Fitting an antibody to the surface of a CRM domain

How does an antibody grip a surface where charged side chains sit among oily ones? Covering a hydrophobic group is usually favorable, but covering a charge strips away its water, a cost that a polar partner must repay. The target here, a CRM domain-containing protein from Fusobacteriota, poses this problem across glutamate-rich helices, a largely hydrophobic strand and nearby loops. All structures and binding effects described here are computed, not measured.

The target sequence is: MKLNSKQRDFLRKEAHDLDPIVRIGKDGMSHNLVESFLQAIESRELIKVKILQNSEVDKKEVAFELAEKTGSELVGIIGKTLIFYKENKDNPVVSEVLKKI

The starting antibody Fv is: VH: EVQLVQSGAEVKKPGASVKVSCKASGYSFSRNSMHWVRQAPGQGLEWIGGIIPTFGVAKYRQKFQGRVTMTADTSTSTVYMELSSLRSEDTAVYYCARKNFPAFNKKTETGFDVWGQGTLVTVSS VL: DVQVTQSPSSLSASVGDRVTITCRSSQSLRDVRGRNWLSWYLHKPGKAPQLLIYEASNRASGVPDRFSGSGSGTDFTLTISSLQPEDFATYYCMQNYSSNYTFGQGTKVEIK

The two are predicted to dock like this:
């Protein structure tokens, strides 16, 4: 589903109070990190990824790799925090509300 | 029907730049990545880089970093690849190719499933 | 970077032959969910490459049953069970385990 600007604004607002549950440290991107991301977004549809201060990764490269590997849509960047959305039709959480906007 | 249609052949001098276009039709432009792959004469396929069109987020193979730029125009469903500081070894056929995002609930063809017709770029010495 | 190496570099075969091409990766392409991130392509001069196999063993849409892929981890095989005239082409494997995608050097299948 292609997100419009109202839907992206809604998702960013919903993410505001979320804790980042995927963190990228000095070890950077790995296949285990991608799997952790998948597990988190599969159950939640909307998550934050935090790039820790000790990490030298480029946030645009991280965004590309996560989108590429997981099929998740980047909906916001706030400093070193990335906000991703992916609909799970088998376990909708945010997507049911999102479609009404 | 999904199609990728590329711009026509180009002849360039060493040191110049080339910008190749790839226009998409028949699918949602925002639900995939677009990649560029080239084949020089007598050589195999070489991945250059890819772009997520809706955010302009791109990744390039290190050997092309600093010489390649990929951009997208979502209003025309077109992706561009610009290669600068051309050398004779950049002579190749350049292809764009679509890669679908994986899905949770459905097996997705996760390779490069749709390709443009190719664009010959010749760098004359 | 993840390197993939094909064998053989070329082969000659007749219509009806069984053809086997191997692809070996410098590291495992198997993820924690057991998926193997290797794809196979067919490429003829003057034409765009064509996806044959994705995730090691799944045929892409419209690909005939004579094409099959197998393998896991570092060792993968493309098999053409009965070679047809339209199958004379160069075949490439590609890893997409790392987002720095890499192709094998290619295997040219020529008519004997």
């Amino acid at each position: 589903m292609k997100l419009n600007s109202k839907q992206r604004d809604f998702l960013r607002k919903e993410a505001h109070d979320l804790d980042p549950i995927v963190r990228i440290g000095k070890d950077g991107m790995s296949h285990n990190l991608v799997e952790s991301f998948l597990q988190a977004i599969e159950s939640r549809e909307l998550i934050k990824v935090k790039i820790l201060q000790n990490s030298e990764v480029d946030k645009k490269e991280v965004a590309f790799e996560l989108a590429e590997k997981t099929g998740s849509e980047l909906v916001g960047i706030i400093g070193k925090t990335l906000i991703f959305y992916k609909e799970n039709k088998d376990n909708p959480v945010v997507s049911e509300v999102l479609k009404k906007i | 029907e999904v199609q990728l249609v590329q711009s026509g052949a180009e002849v360039k001098k060493p040191g110049a730049s080339v910008k190749v276009s790839c226009k998409a039709s028949g699918y949602s432009f925002s639900r995939n990545s677009m990649h560029w792959v080239r084949q020089a004469p007598g050589q195999g396929l070489e991945w250059i880089g890819g772009i997520i069109p809706t955010f302009g987020v791109a990744k390039y193979r290190q050997k092309f970093q600093g010489r390649v730029t990929m951009t997208a125009d979502t209003s025309t469903s077109t992706v561009y690849m610009e290669l600068s500081s051309l050398r004779s070894e950049d002579t190749a056929v350049y292809y764009c190719a679509r890669k679908n995002f994986p899905a949770f609930n459905k097996k997705t063809e996760t390779g490069f499933d749709v390709w443009g017709q190719g664009t010959l770029v010749t760098v004359s010495s | 970077d993840v390197q993939v190496t094909q064998s053989p570099s070329s082969l000659s075969a007749s219509v009806g032959d069984r053809v086997t091409i191997t692809c070996r990766s410098s590291q495992s392409l198997r993820d924690v969910r057991g998926r193997n991130w290797l794809s196979w392509y067919l490429h003829k001069p003057g034409k765009a490459p064509q996806l044959l196999i994705y995730e090691a063993s799944n045929r892409a849409s419209g690909v005939p049953d004579r094409f099959s892929g197998s393998g896991s981890g570092t060792d993968f095989t493309l098999t053409i069970s009965s070679l047809q005239p339209e199958d004379f082409a160069t075949y490439y494997c590609m890893q997409n385990y790392s987002s720095n995608y890499t192709f094998g050097q290619g295997t040219k299948v020529e008519i004997k």

Numbering runs sequentially along each chain and follows no antibody scheme. Antibody residues are marked heavy or light, and all others belong to the target. Each trial alters the working design, the best one so far, and is compared with it.

Consider heavy N105→L, in CDR-H3. Does it raise, lower, or preserve binding to the target?

Result: It is predicted to preserve it, and the working design stays as it is. The asparagine only grazes K89 and D90 in a target loop, while leucine rests against K89. Elsewhere, some contacts appear and others vanish, including the salt bridge from heavy K59 to E65, with no evident net gain.

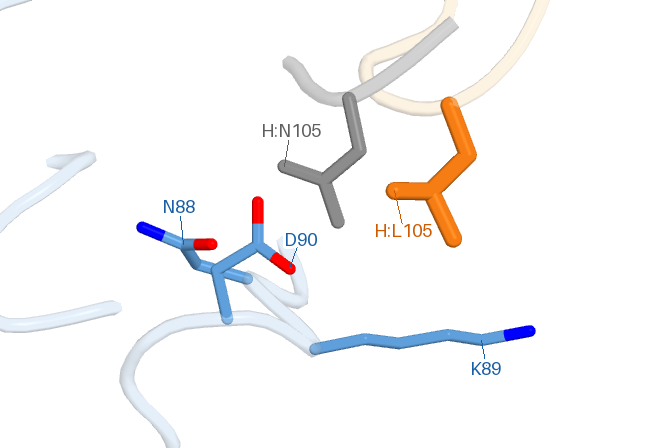
Heavy N105→L is shown near target N88, K89 and D90, with the old side chain gray, the new one orange and target residues blue. Each close-up shows one of several predicted models, with close polar atoms joined by dashes; only those that persist from model to model count as bonds in the text.

Would you rate light R33→Y, in CDR-L1, as positive, negative, or null for affinity?

Result: Strongly negative, by prediction, so it is dropped. Arginine forms salt bridges with both E35 and E42 on a target helix. Tyrosine lies against L38, between them, but has no positive charge to offer either. Since this change comes alone, it suggests that pairing with these acids matters much more than covering the leucine.

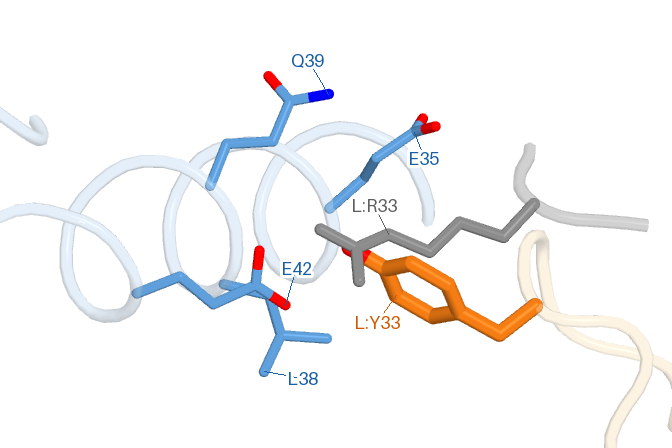
Light R33→Y is shown with target E35, L38, Q39 and E42.

With heavy G50→W and heavy K59→Y, both in CDR-H2, is binding tightened or loosened?

Result: Greatly loosened in the model, and the pair is discarded. The glycine sits just within reach of F64, while the lysine lies against F64 and pairs with E65. The variant has no reliable placement on the target, so its contacts are unknown. Crowding by tryptophan and loss of the charge are both plausible causes.

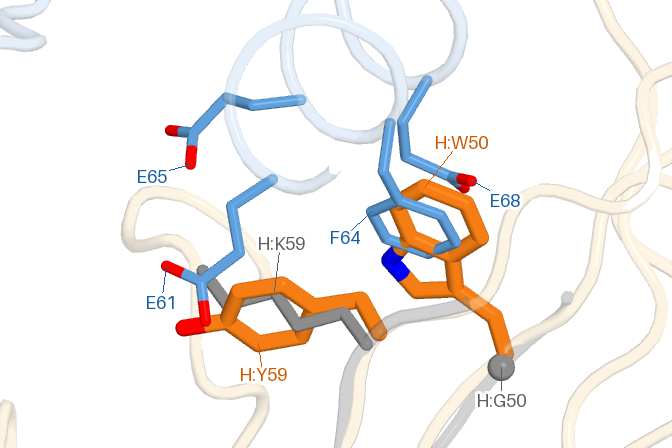
Heavy G50→W and heavy K59→Y are laid onto the earlier pose beside target E61, F64, E65 and E68.

Does heavy N105→P improve binding, or is it a liability?

Result: It improves predicted binding and enters the working design. Proline settles against D90, which asparagine only brushes, and its neighbor heavy F104 gains a backbone-to-backbone hydrogen bond with K89. Farther off, heavy S30 bonds to E73 and light W37 meets K69. Proline restricts backbone motion, so it may hold this version of CDR-H3 in a shape that suits the target loop.

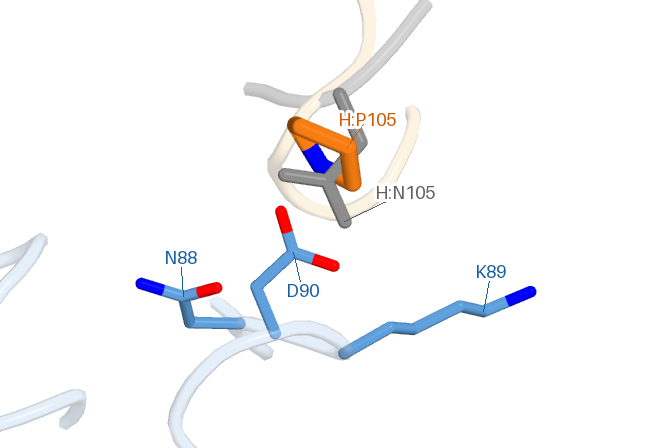
Heavy N105→P is shown with target N88, K89 and D90.

Consider heavy T54→S in CDR-H2 with light S99→H in CDR-L3. Do they raise, lower, or preserve binding?

Result: They preserve it in the model, and neither is kept. Either side chain at heavy 54 only skims L74. Histidine gives up the serine's hydrogen bond to E65, while heavy K59 gains a salt bridge to E61, which may compensate.

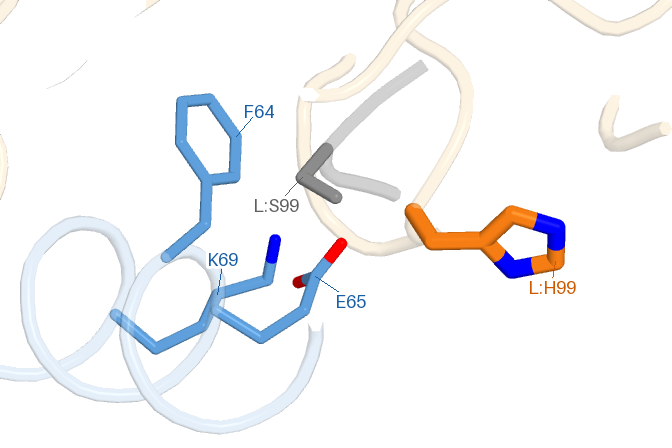
Light S99→H is shown with target F64, E65 and K69.

Is heavy V57→W in CDR-H2, together with light R33→N, positive, negative, or null for affinity?

Result: Negative, the prediction says, so both are dropped. Valine touches K60 and F64, whereas tryptophan leaves F64 and spreads over target K59, K60, A63, L74 and I77. Asparagine replaces the arginine's two salt bridges with a hydrogen bond to E35. Given the earlier tyrosine result, the lost charge is a likely culprit, though the tryptophan's own effect remains unknown.

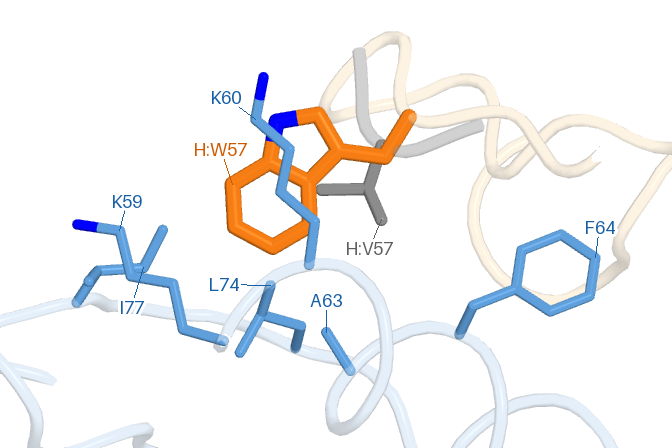
Heavy V57→W is shown with target K59, K60, A63, F64, L74 and I77.

With heavy T108→Y in CDR-H3 and light S99→A, is binding tightened or loosened?

Result: Seemingly neither, as modelled, and the working design is unchanged. Tyrosine keeps the threonine's contact with T70, reaches L38 and hydrogen bonds to the K69 backbone. Alanine trades the bond to E65 for contact with F64 and E68, while light W37 lets go of K69. Touching more of the target need not mean a better design.

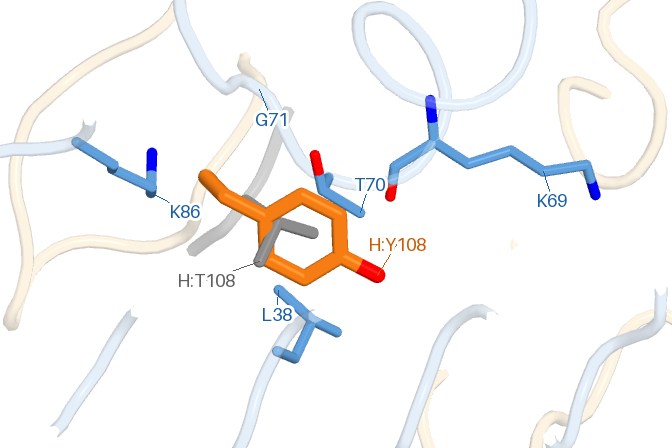
Heavy T108→Y is shown with target L38, K69, T70, G71 and K86.

Does heavy G50→W with heavy I52→L, both in CDR-H2, improve binding, or is it a liability?

Result: It is a severe predicted liability and is set aside. Isoleucine lies on F64 and A67, near the glycine's faint contact with F64, but the variant yields no trustworthy bound structure. Tryptophan at heavy 50 has now fared badly with two different partners, which suggests too little room for its rings.

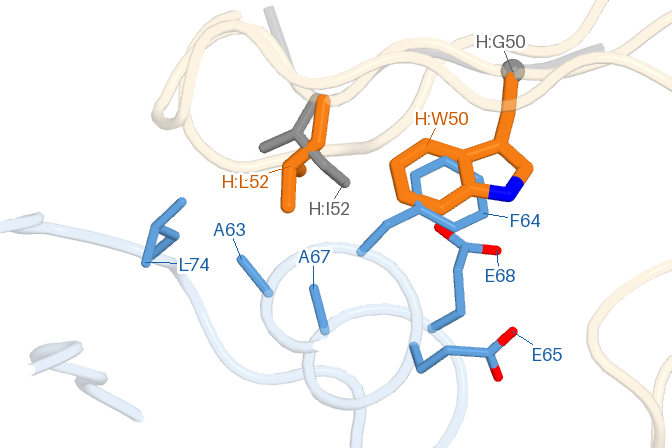
Heavy G50→W and heavy I52→L are laid onto the earlier pose near target F64, A67 and E68.

Consider heavy H35→R in CDR-H1 with light S98→L in CDR-L3. Do they raise, lower, or preserve binding?

Result: They lower computed binding and are not kept. Arginine turns the histidine's hydrogen bond with E68 into a salt bridge. Leucine reaches target S30 and H31, where serine only grazes K69. However, light R33 loses its bridge to E42, light S99 its bond to E65, and heavy F101 its contact with A67. The local gains may come at the expense of the surrounding fit.

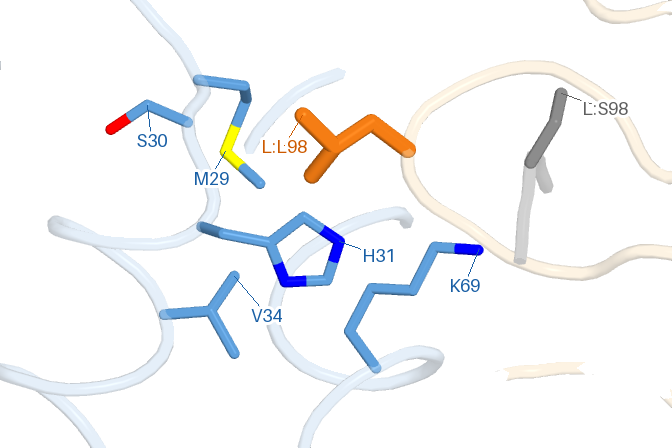
Light S98→L is shown with target S30, H31, V34 and K69.

Would you rate heavy G50→V with heavy T108→L as positive, negative, or null for affinity?

Result: Null is the prediction, so the working design stands. Valine fits against F64 and E68, and leucine adds L38 to the threonine's T70 contact. Against that, the hydrogen bonds from heavy S33 to E68 and heavy S30 to E73 disappear. Heavy 50 can apparently hold a compact branched side chain, at least in this pairing.

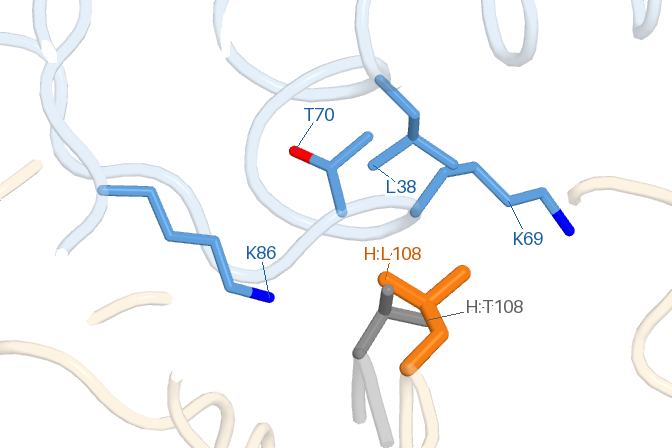
Heavy T108→L is shown with target L38, K69, T70 and K86.

With heavy G50→D and, in CDR-L3, light Y97→P, is binding tightened or loosened?

Result: Loosened, by the look of the model, and both are dropped. The tyrosine lies against H31, hydrogen bonds to it and makes a backbone hydrogen bond with K69, while proline holds no lasting contact. The antibody also sits differently, with the aspartate bonding to H31 instead of lying by F64. Losing the tyrosine or bringing an acid toward E68 could each prompt that shift.

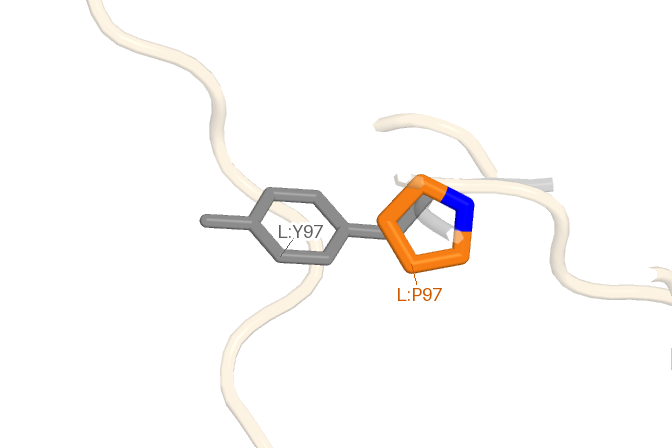
Light Y97→P is shown with the old binder laid onto the new pose and no target residue close enough to draw.

Does heavy G50→L with light Y101→L, in CDR-L3, improve binding, or is it a liability?

Result: It is a large liability by prediction, and neither change stays. No dependable complex emerges. Leucine at light 101 cannot make the tyrosine's hydrogen bond to E68, and leucine at heavy 50 reaches farther than valine, perhaps crowding F64. The trial cannot separate these explanations.

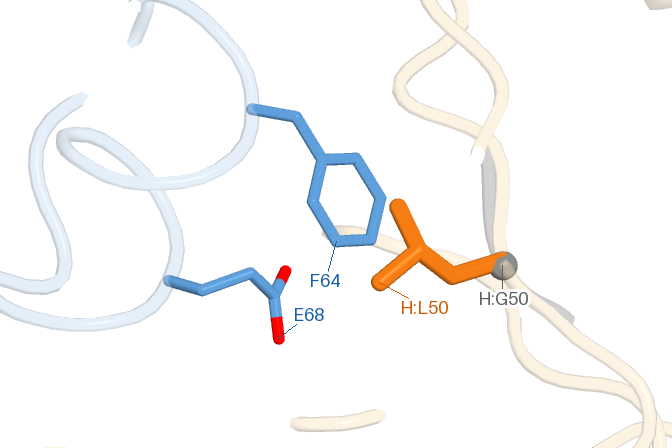
Heavy G50→L is laid onto the earlier pose beside target F64 and E68.

Consider heavy S28→T in CDR-H1 with light D31→E in CDR-L1. Do they raise, lower, or preserve binding?

Result: They are expected to preserve it and are not carried forward. Threonine rests on K2 just as serine does. The longer glutamate reaches H31, where the aspartate currently has no stable contact. Both changes conserve their chemistry, which fits the lack of effect.

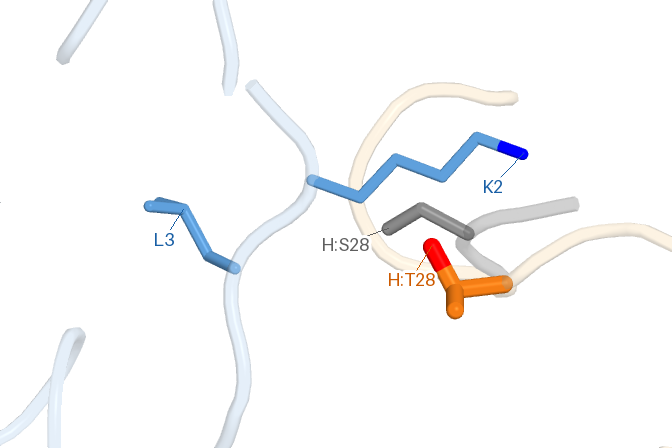
Heavy S28→T is shown with target K2 and L3.

Is heavy F55→M in CDR-H2, together with light S99→K, positive, negative, or null for affinity?

Result: Positive, as computed, and both join the working design. Phenylalanine covers the strand from L74 to I77, and flexible methionine retains L74, V75 and G76. Lysine lies against E65 in place of the serine's hydrogen bond, bringing positive charge to an acidic helix. Heavy S30 gains contacts with K2 and the L3 backbone, although light R33 loses E42 and light Y97 loses K69. Better charge matching may help, but neither change can take sole credit.

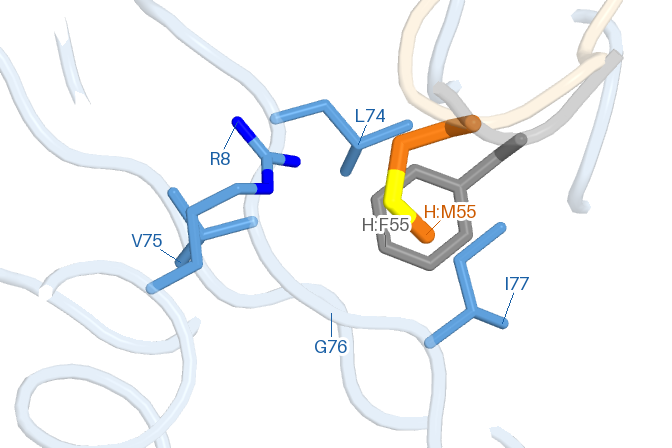
Heavy F55→M is shown with target R8, L74, V75, G76 and I77.

With heavy S30→G in CDR-H1 and heavy G50→N, is binding tightened or loosened?

Result: Sharply loosened, the model suggests, so the pair is discarded. The serine touches K2 and hydrogen bonds to E73 and the L3 backbone, and glycine lacks its hydroxyl. Asparagine adds polar bulk beside F64. Either could hurt, but the variant's placement is too uncertain to show how.

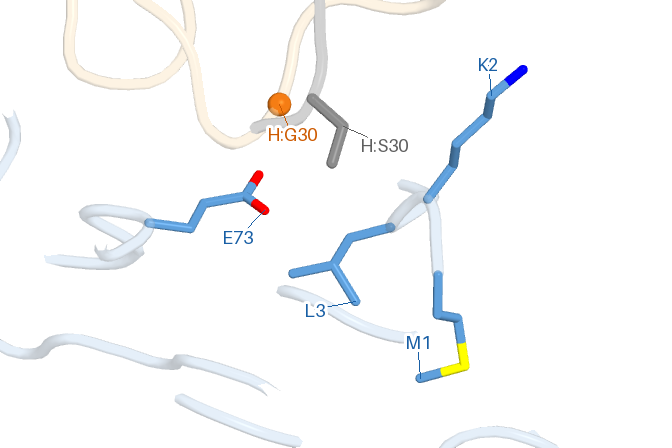
Heavy S30→G is laid onto the earlier pose beside target M1, K2, L3 and E73.

Does heavy F104→K with heavy P105→D, both in CDR-H3, improve binding, or is it a liability?

Result: It improves predicted binding, and both changes are adopted. Phenylalanine touches L38, I41, E42, K86 and N88 and makes backbone bonds with E87 and K89. Lysine exchanges all this for a salt bridge to D90, and aspartate gives up the proline's contact there. Light R33 regains E42, while heavy K99 loses its bridge to E68. The new charge pairing may favor a loop arrangement that no longer needs proline, but the contacts alone do not explain the gain.

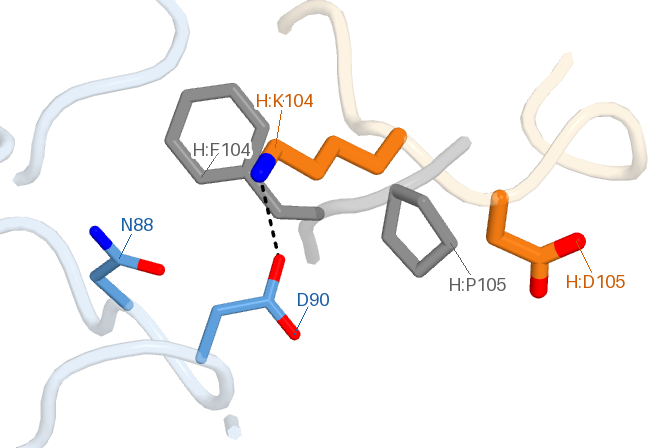
Heavy F104→K and heavy P105→D are shown near target N88 and D90, with the old binder laid onto the new pose.

Consider light R30→L, in CDR-L1. Does it raise, lower, or preserve binding?

Result: It preserves modelled binding and is not kept. Both side chains only brush H31, and the loss of the bridge from heavy K59 to E65 has no evident cost. Unlike light R33, this arginine has no acidic partner on the target, which probably makes it dispensable.

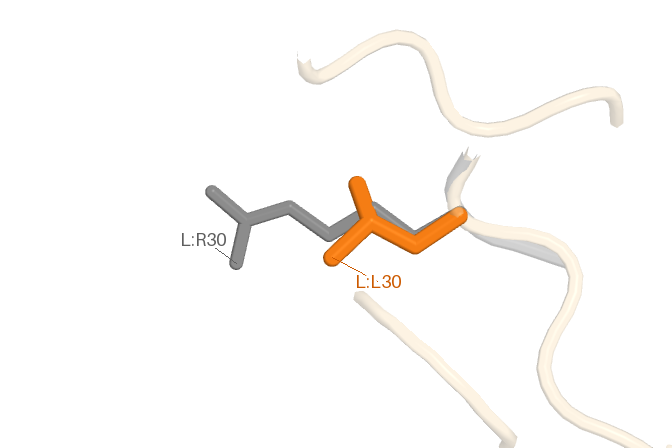
Light R30→L is shown with no target residue close enough to draw.

The best design overall carries heavy F55→M, heavy F104→K, heavy N105→D (by way of proline) and light S99→K. It is predicted to bind far better than the start, with a confidently modelled interface.

Its sequence is: VH: EVQLVQSGAEVKKPGASVKVSCKASGYSFSRNSMHWVRQAPGQGLEWIGGIIPTMGVAKYRQKFQGRVTMTADTSTSTVYMELSSLRSEDTAVYYCARKNFPAKDKKTETGFDVWGQGTLVTVSS VL: DVQVTQSPSSLSASVGDRVTITCRSSQSLRDVRGRNWLSWYLHKPGKAPQLLIYEASNRASGVPDRFSGSGSGTDFTLTISSLQPEDFATYYCMQNYSKNYTFGQGTKVEIK

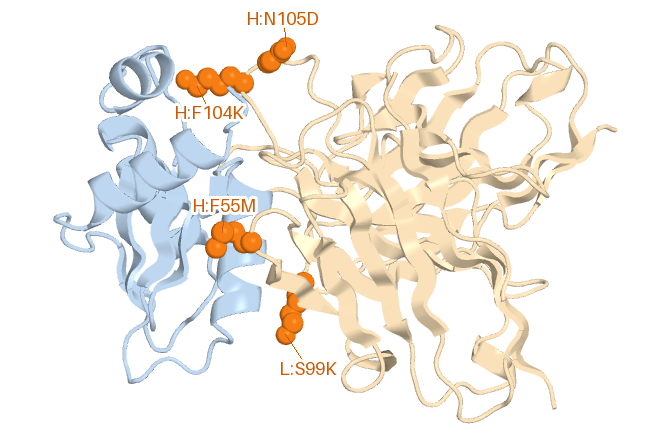
The whole final complex is shown with the target pale blue, the binder pale orange and side chains that differ from the start as orange spheres.

What, then, does this target want? The predictions favor positive side chains placed where they can reach its acids. The clearest case is arginine at light 33, spanning E35 and E42. In the final complex, lysines extend the pattern: light K99 pairs with E61, heavy K59 with E65 and E68, and heavy K104 with D90.

The favored design also surrounds E68 with hydrogen bonds from heavy S33, heavy H35 and light Y101. Heavy S30 and heavy R31 hold the target's N-terminus and E73, while light Y97 holds H31 and K69. Hydrophobic side chains cover the rest, with heavy I52 and heavy V57 on F64, heavy M55 along the strand, and heavy F101 on A67 and G71. Most of these roles rest on modelled contacts or paired changes, so their individual worth is uncertain.

The predictions argue against removing the charge at light 33 or stripping out those hydrogen-bonding side chains. They favor leaving heavy 50 as glycine: valine is tolerated, but every pair containing tryptophan, leucine, asparagine or aspartate there fares worse. Extra bulk at heavy 108 brings no evident benefit, so a larger contact surface is not by itself a reason to expect tighter binding.